The target is a DUF6894 domain-containing protein from Microvirga, possibly just one domain of the full protein. The binder is a nanobody, numbered sequentially rather than by an antibody scheme.

Target sequence: MRYYFHLTNGHDAIRDEEGTEVSDTQAALTSAMEAIEELRASDPSYSEDWQGWRLEIVDSAGRLIQALPLVDSASH

Starting nanobody: DVQLQESGGGLVQAGGSLRLSCAASGSSINGLLVGWWRQAPGKEREFVARIFLGRFIKLADSVKGRFTISIDSAENTLALQMNRLKPEDTAVYYCFAIIDGRYWGQGTQVTVSS

Modelled complex:
Amino acid sequence: MRYYFHLTNGHDAIRDEEGTEVSDTQAALTSAMEAIEELRASDPSYSEDWQGWRLEIVDSAGRLIQALPLVDSASH
Amino acid sequence: DVQLQESGGGLVQAGGSLRLSCAASGSSINGLLVGWWRQAPGKEREFVARIFLGRFIKLADSVKGRFTISIDSAENTLALQMNRLKPEDTAVYYCFAIIDGRYWGQGTQVTVSS
Repeated sequence: MRYYFHLTNGHDAIRDEEGTEVSDTQAALTSAMEAIEELRASDPSYSEDWQGWRLEIVDSAGRLIQALPLVDSASH
Repeated sequence: DVQLQESGGGLVQAGGSLRLSCAASGSSINGLLVGWWRQAPGKEREFVARIFLGRFIKLADSVKGRFTISIDSAENTLALQMNRLKPEDTAVYYCFAIIDGRYWGQGTQVTVSS
């Protein structure tokens, strides 16, 4: 199934026009969380660049599956 | 099943250039996150470069200005152009992708002689 990974900070949006072929909703969610973890580990400016942004996982019908914050606001 | 295969490594003199390639099979290389990590003998694996969502590029500070990362969608490959190579760039370079799971290549050796 095809899933779309949009970015938004509530004011601006960056749309994923191509999407990614993934087996199911759980795989899409797991892959998104792994990508965020890898970005945090690989980029010392990650928190500054993505503060306030979230990754929205959307299915081919346009339904929001999950929204994941790119930066954990609870960590200060 | 997704498989990643690196190529283009080798021995090169300091100041030289190499181009690494990572061919994907079983999926498009255009995943959520694709990139390159490296591991020198006796050291931990180190981030080199990545592309997030096919457009957001980041390079490690140690390689900025010298390395370039790109995707060739027609060939379904991820490339790493390495210029002005230094002996400290000597490592096994691993292709890495998050598509519908986490995938690593087998690695390609890059050796930079002084």

The site spans a helical face running from target S31 to S42, neighboring strands bearing F5 and L7, and nearby loops. All structures and binding changes here are computed, not observed. Each variant is made from the template, the best design so far, and compared with it.

## F52W/I98K

Binder F52, in CDR2, rests against target L7, L39 and W50, while I98, in CDR3, lies along target S31, E34, A35 and E38. What affinity change is expected for F52W/I98K?

A large decrease. The variant cannot be placed reliably on the target. Extra bulk or a buried charge could be responsible, but the pair does not reveal which.

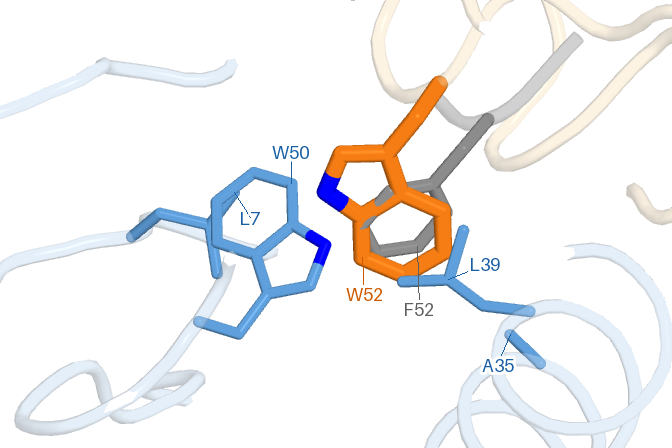
F52W near target L7, A35, L39 and W50, with the old side chain gray, the new one orange and target residues blue. These views use one predicted model apiece and draw its polar contacts as dashes; the text follows the consensus of the predictions, so the two can differ.

## G31S/R55E

Binder G31, in CDR1, has no lasting contact. R55, in CDR2, touches target I14 and hydrogen-bonds to the backbone of target R15. Does G31S/R55E weaken or strengthen the predicted grip?

It weakens it. The serine finds no partner, and the glutamate keeps I14 but loses the hydrogen bond. A negative charge may suit this acidic neighborhood poorly, though either mutation could be at fault.

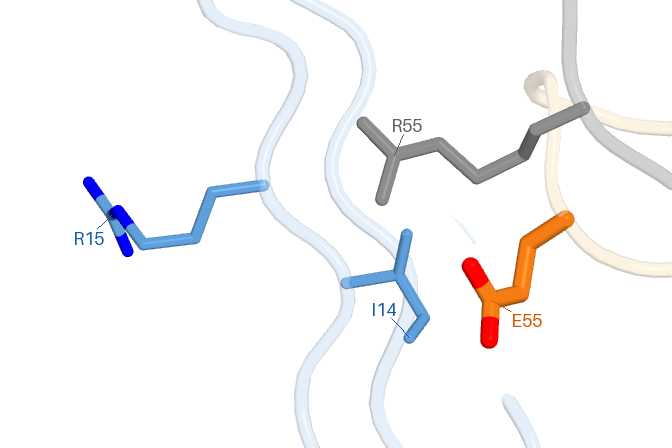
R55E beside target I14 and R15.

## I99A/R102K

In CDR3, binder I99 hydrogen-bonds through its backbone to target S31, and R102 forms a salt bridge with target E38. Would I99A/R102K compromise the hold?

Unlikely: it is predicted to tighten greatly, and this variant becomes the template. Both interactions survive, and binder D100 gains hydrogen bonds to the side chain and backbone of target S23. A smaller residue at 99 may let the loop settle closer, but neither mutation is tested alone.

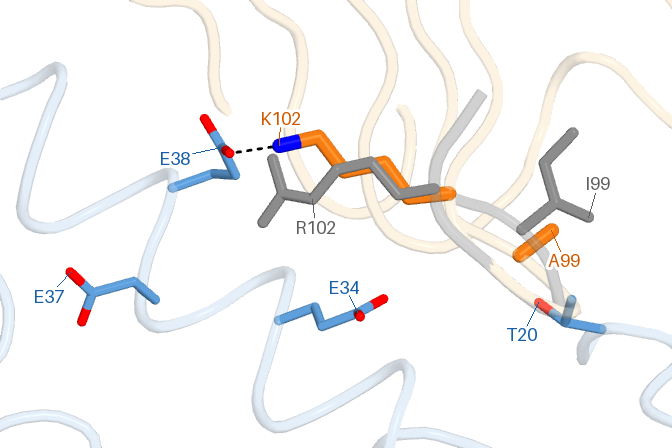
I99A/R102K with target T20, E34, E37 and E38.

## G31H

Binder G31 now just brushes target T20. Where does G31H stand relative to the template?

Far behind in predicted binding. Histidine makes no persistent contact, and the adjacent binder L32 loses target A32 and A35. The loop may need glycine's small size or backbone freedom, which would also fit G31S/R55E.

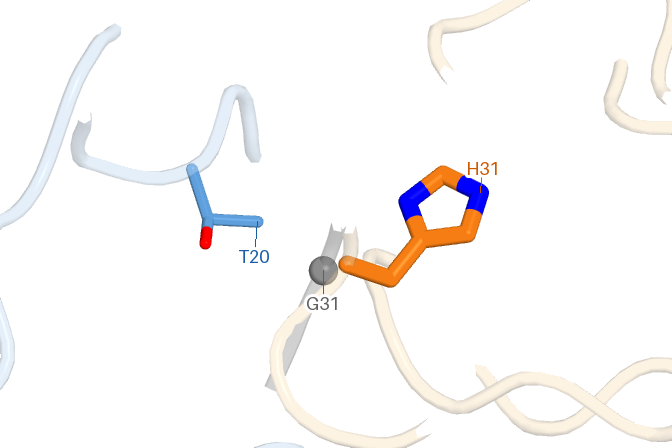
G31H near target T20.

## R55K

Binder R55 donates a hydrogen bond to the backbone of target R15. What happens to binding with R55K?

It likely stays put, and the template keeps arginine. Lysine only grazes target I14 and R15, so the hydrogen bond appears dispensable, at least while the positive charge remains.

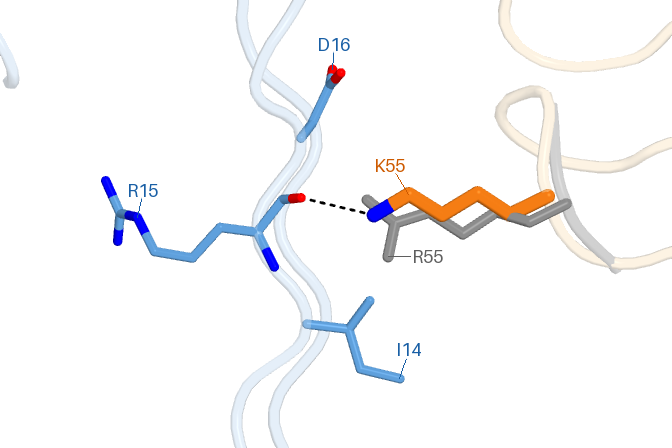
R55K beside target I14, R15 and D16.

## F56Y/A99V

Binder F56, in CDR2, nestles among target L7, I14 and W50, and A99 holds the backbone hydrogen bond to target S31. Would passing over F56Y/A99V mean missing a better binder?

No, predicted binding declines. Tyrosine keeps the ring's contacts, but valine loses the hydrogen bond. Branched residues may crowd position 99, as the original isoleucine also suggests, although the added hydroxyl could contribute.

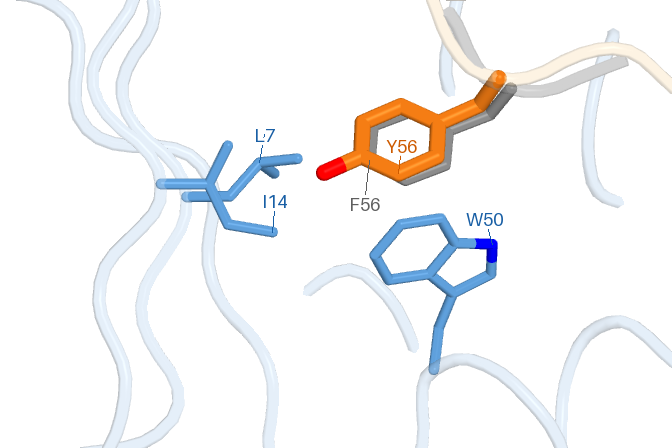
F56Y among target L7, I14 and W50.

## F56D/K102S

Binder F56 covers that same hydrophobic patch, while K102 pairs with target E38. How is affinity expected to change with F56D/K102S?

It falls. Aspartate reaches only target W50, and serine gives up the salt bridge, merely skimming target E34. Both losses are plausible causes.

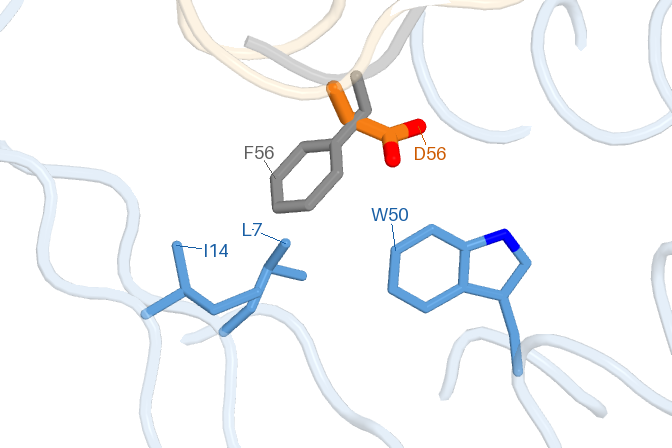
F56D with target L7, I14 and W50.

## D100H

Binder D100, in CDR3, sits against target V22 and S23 and hydrogen-bonds to the latter. Does D100H loosen or tighten the modelled grip?

It loosens it sharply. Histidine loses those bonds, and binder G101 loses its backbone hydrogen bond to target S31. A small, charged acceptor seems to fit here better than a ring.

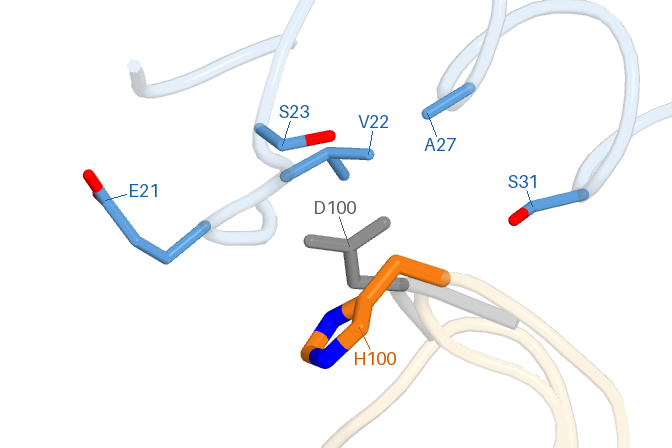
D100H near target E21, V22, S23, A27 and S31.

## F56G

F56G removes the binder ring that meets target L7, I14 and W50. Is the hold likely to suffer?

Yes, severely, according to the prediction. Glycine keeps none of these contacts, and binder L32, L33 and I98 each lose some contact with the helix. The ring probably both shields the patch and steadies the binder.

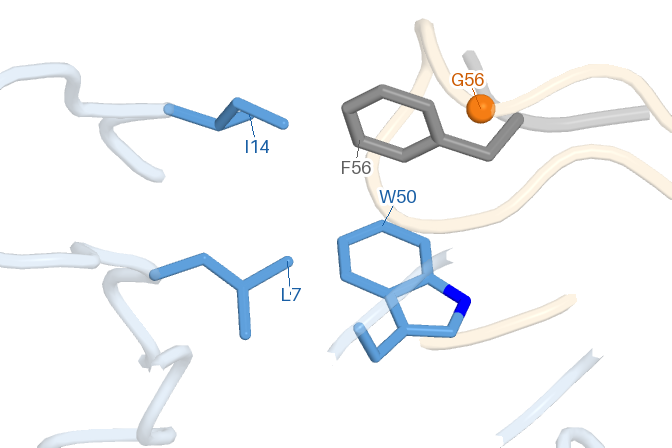
F56G with target L7, I14 and W50.

## L32V

Binder L32, in CDR1, reaches target F5, T20, A32 and A35. How does L32V compare with the template?

It trails in predicted binding. Valine retains F5 and A35 but loses T20 and A32, suggesting that it is too short to fill the space between strands and helix.

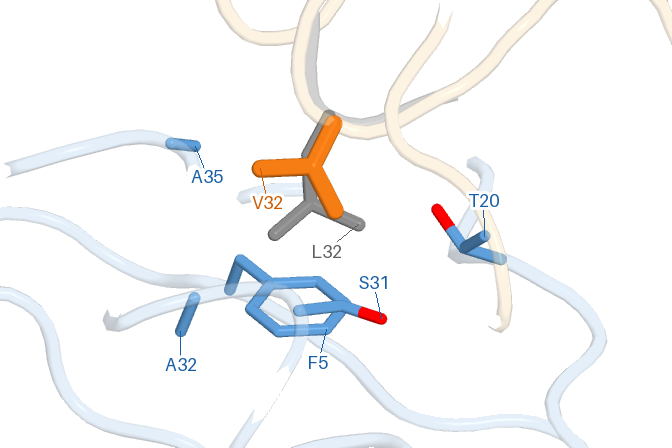
L32V among target F5, T20, S31, A32 and A35.

## D100Q

Binder D100 ties CDR3 to target V22 and S23. What does D100Q do to binding?

It likely drops steeply. Glutamine keeps aspartate's contacts, hydrogen bonds included, so these do not explain the result. Elsewhere, binder L32 and G101 lose contacts with the helix, as with D100H. Aspartate's length or charge may help position the loops.

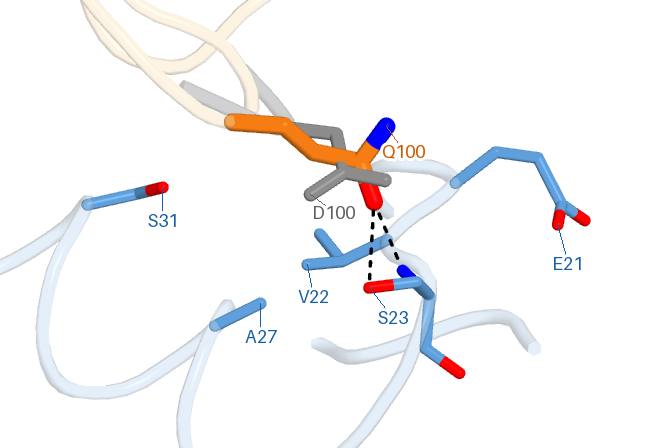
D100Q near target E21, V22, S23, A27 and S31.

## F52R

Binder F52 lies against target L7, L39 and W50. Would skipping F52R mean overlooking a stronger binder?

No, predicted binding is much poorer, and no dependable bound arrangement emerges. This oily pocket probably cannot accommodate a charge. The tryptophan-containing variant also fared badly, so the fit may be tight as well.

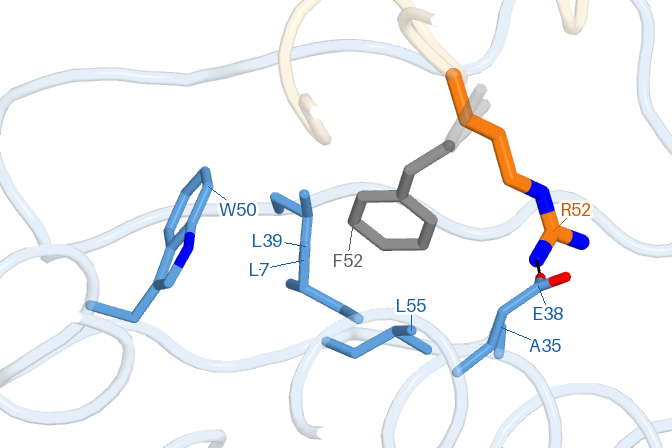
F52R with target L7, A35, E38, L39, W50 and L55.

## N30F/L32T

In CDR1, binder N30 lightly touches target E18, and L32 fills the space by target F5, T20, A32 and A35. What is the expected effect of N30F/L32T on affinity?

A decrease. Phenylalanine only brushes target T20. Threonine gains hydrogen bonds to target S31 but loses T20 and A35. As with valine, shortening residue 32 may be costly, though N30F could share the blame.

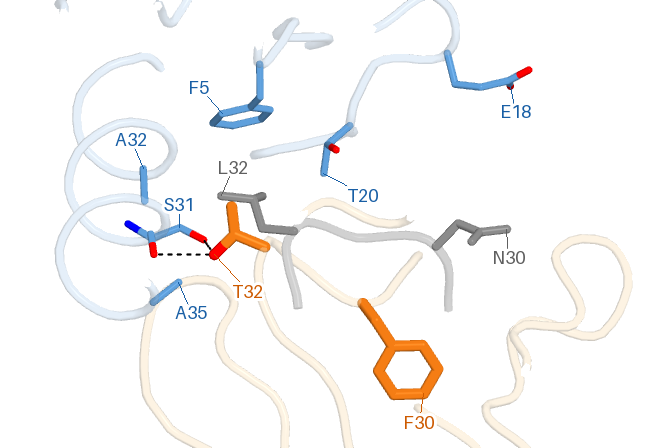
N30F/L32T with target F5, E18, T20, S31, A32 and A35.

## R50Y

Binder R50, in CDR2, leans on target L39 and forms a salt bridge with target D43. Does R50Y weaken or strengthen the predicted grip?

It strengthens it, and the mutation joins the template. Tyrosine lies against both residues and hydrogen-bonds to D43. In the binder framework, W37 gains a hydrogen bond to target S42 and F47 reaches D43, although K102 loses its salt bridge. A ring tipped with a hydroxyl seems well matched to this partly oily, partly polar spot.

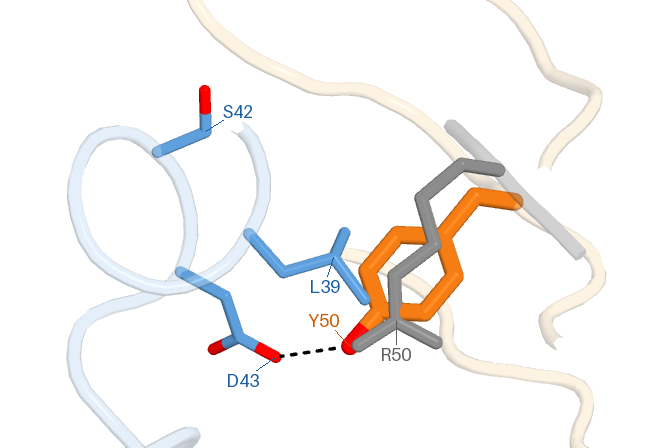
R50Y beside target L39, S42 and D43.

## I98Y

Binder I98 rests on the target helix at S31, E34 and A35. Would I98Y undermine the hold?

Yes, the modelled hold is far weaker. Tyrosine gains a hydrogen bond to target E38 but leaves S31, while binder F96 loses E38 and W37 loses its bond to target S42. The longer residue may push neighbors out of place, which could also apply to the earlier lysine.

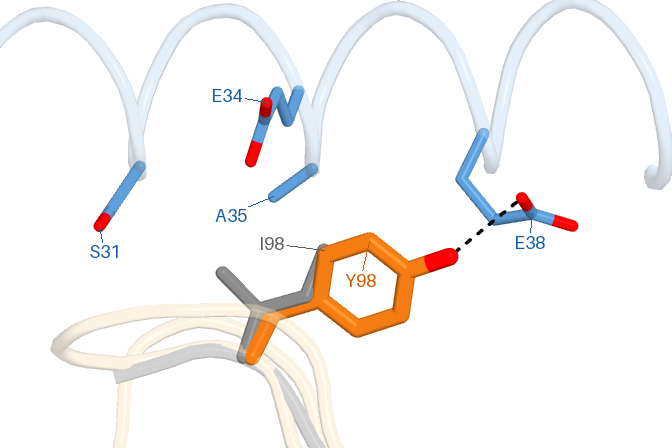
I98Y against target S31, E34, A35 and E38.

## K58Y

Binder K58, in CDR2, forms salt bridges with target D43 and D49 and a hydrogen bond with target S45. Where does K58Y stand against the template?

Well behind, by a large predicted margin. Tyrosine touches target L39 and D43 and hydrogen-bonds to target W50, but the salt bridges vanish and binder Y50 loses its bond to D43. This acidic corner appears to need a positive charge.

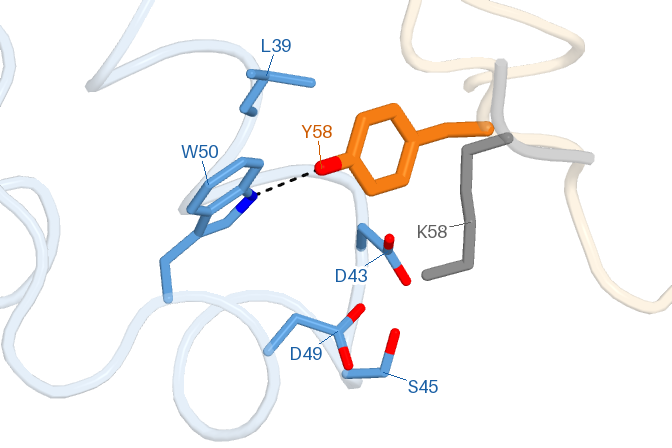
K58Y with target L39, D43, S45, D49 and W50.

## L53W

Binder L53, in CDR2, meets target L7 and L55 on the strands. What happens to binding with L53W?

It likely falls a long way. Tryptophan keeps both partners and adds target F5, so the contacts offer no explanation. The larger ring may be strained in this space.

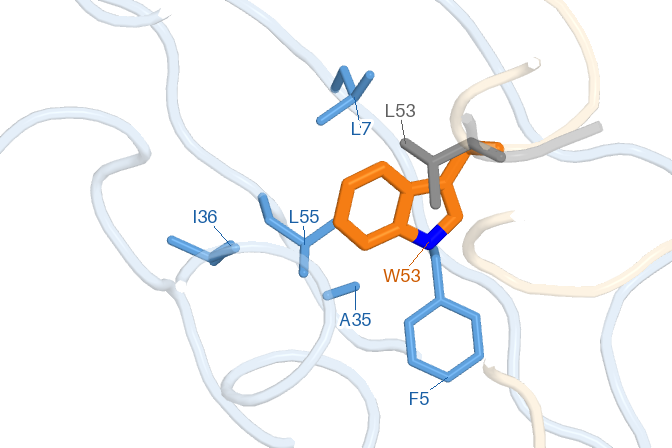
L53W among target F5, L7, A35, I36 and L55.

## What the target favors

The best design carries R50Y/I99A/R102K. It has a confidently modelled interface and is predicted to bind far better than the starting nanobody.

Final nanobody: DVQLQESGGGLVQAGGSLRLSCAASGSSINGLLVGWWRQAPGKEREFVAYIFLGRFIKLADSVKGRFTISIDSAENTLALQMNRLKPEDTAVYYCFAIADGKYWGQGTQVTVSS

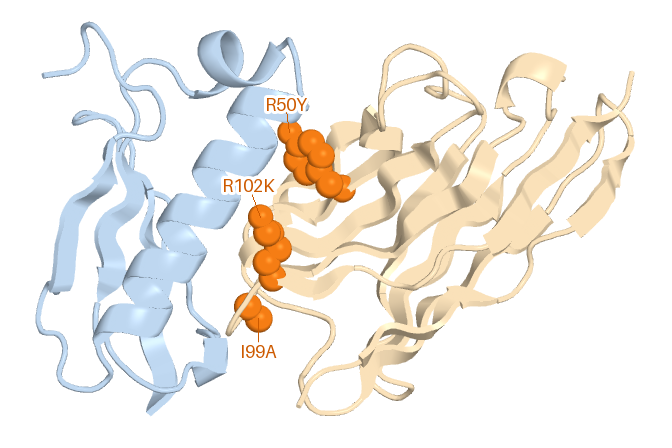
The final complex, with the target pale blue, the binder pale orange and side chains that differ from the start as orange spheres.

The predictions favor closely fitted hydrophobic side chains at the center of the interface. Binder F52, L53 and F56 cover target L7, I14, L39, W50 and L55, while binder L32 and I98 sit against the helix, with L32 also reaching target F5.

Around that core, they favor binder Y50 at target L39 and D43, a positive K58 between target D43 and D49, and D100 at target S23. Small binder residues do best at 31 and, on less direct evidence, at 99. Binder position 55 accepts arginine or lysine.

The predictions disfavor putting charge in the hydrophobic patch, shortening binder L32, removing the ring at 56, and enlarging 53 or 98. Extra contacts or hydrogen bonds are no guarantee of better predicted binding on this target.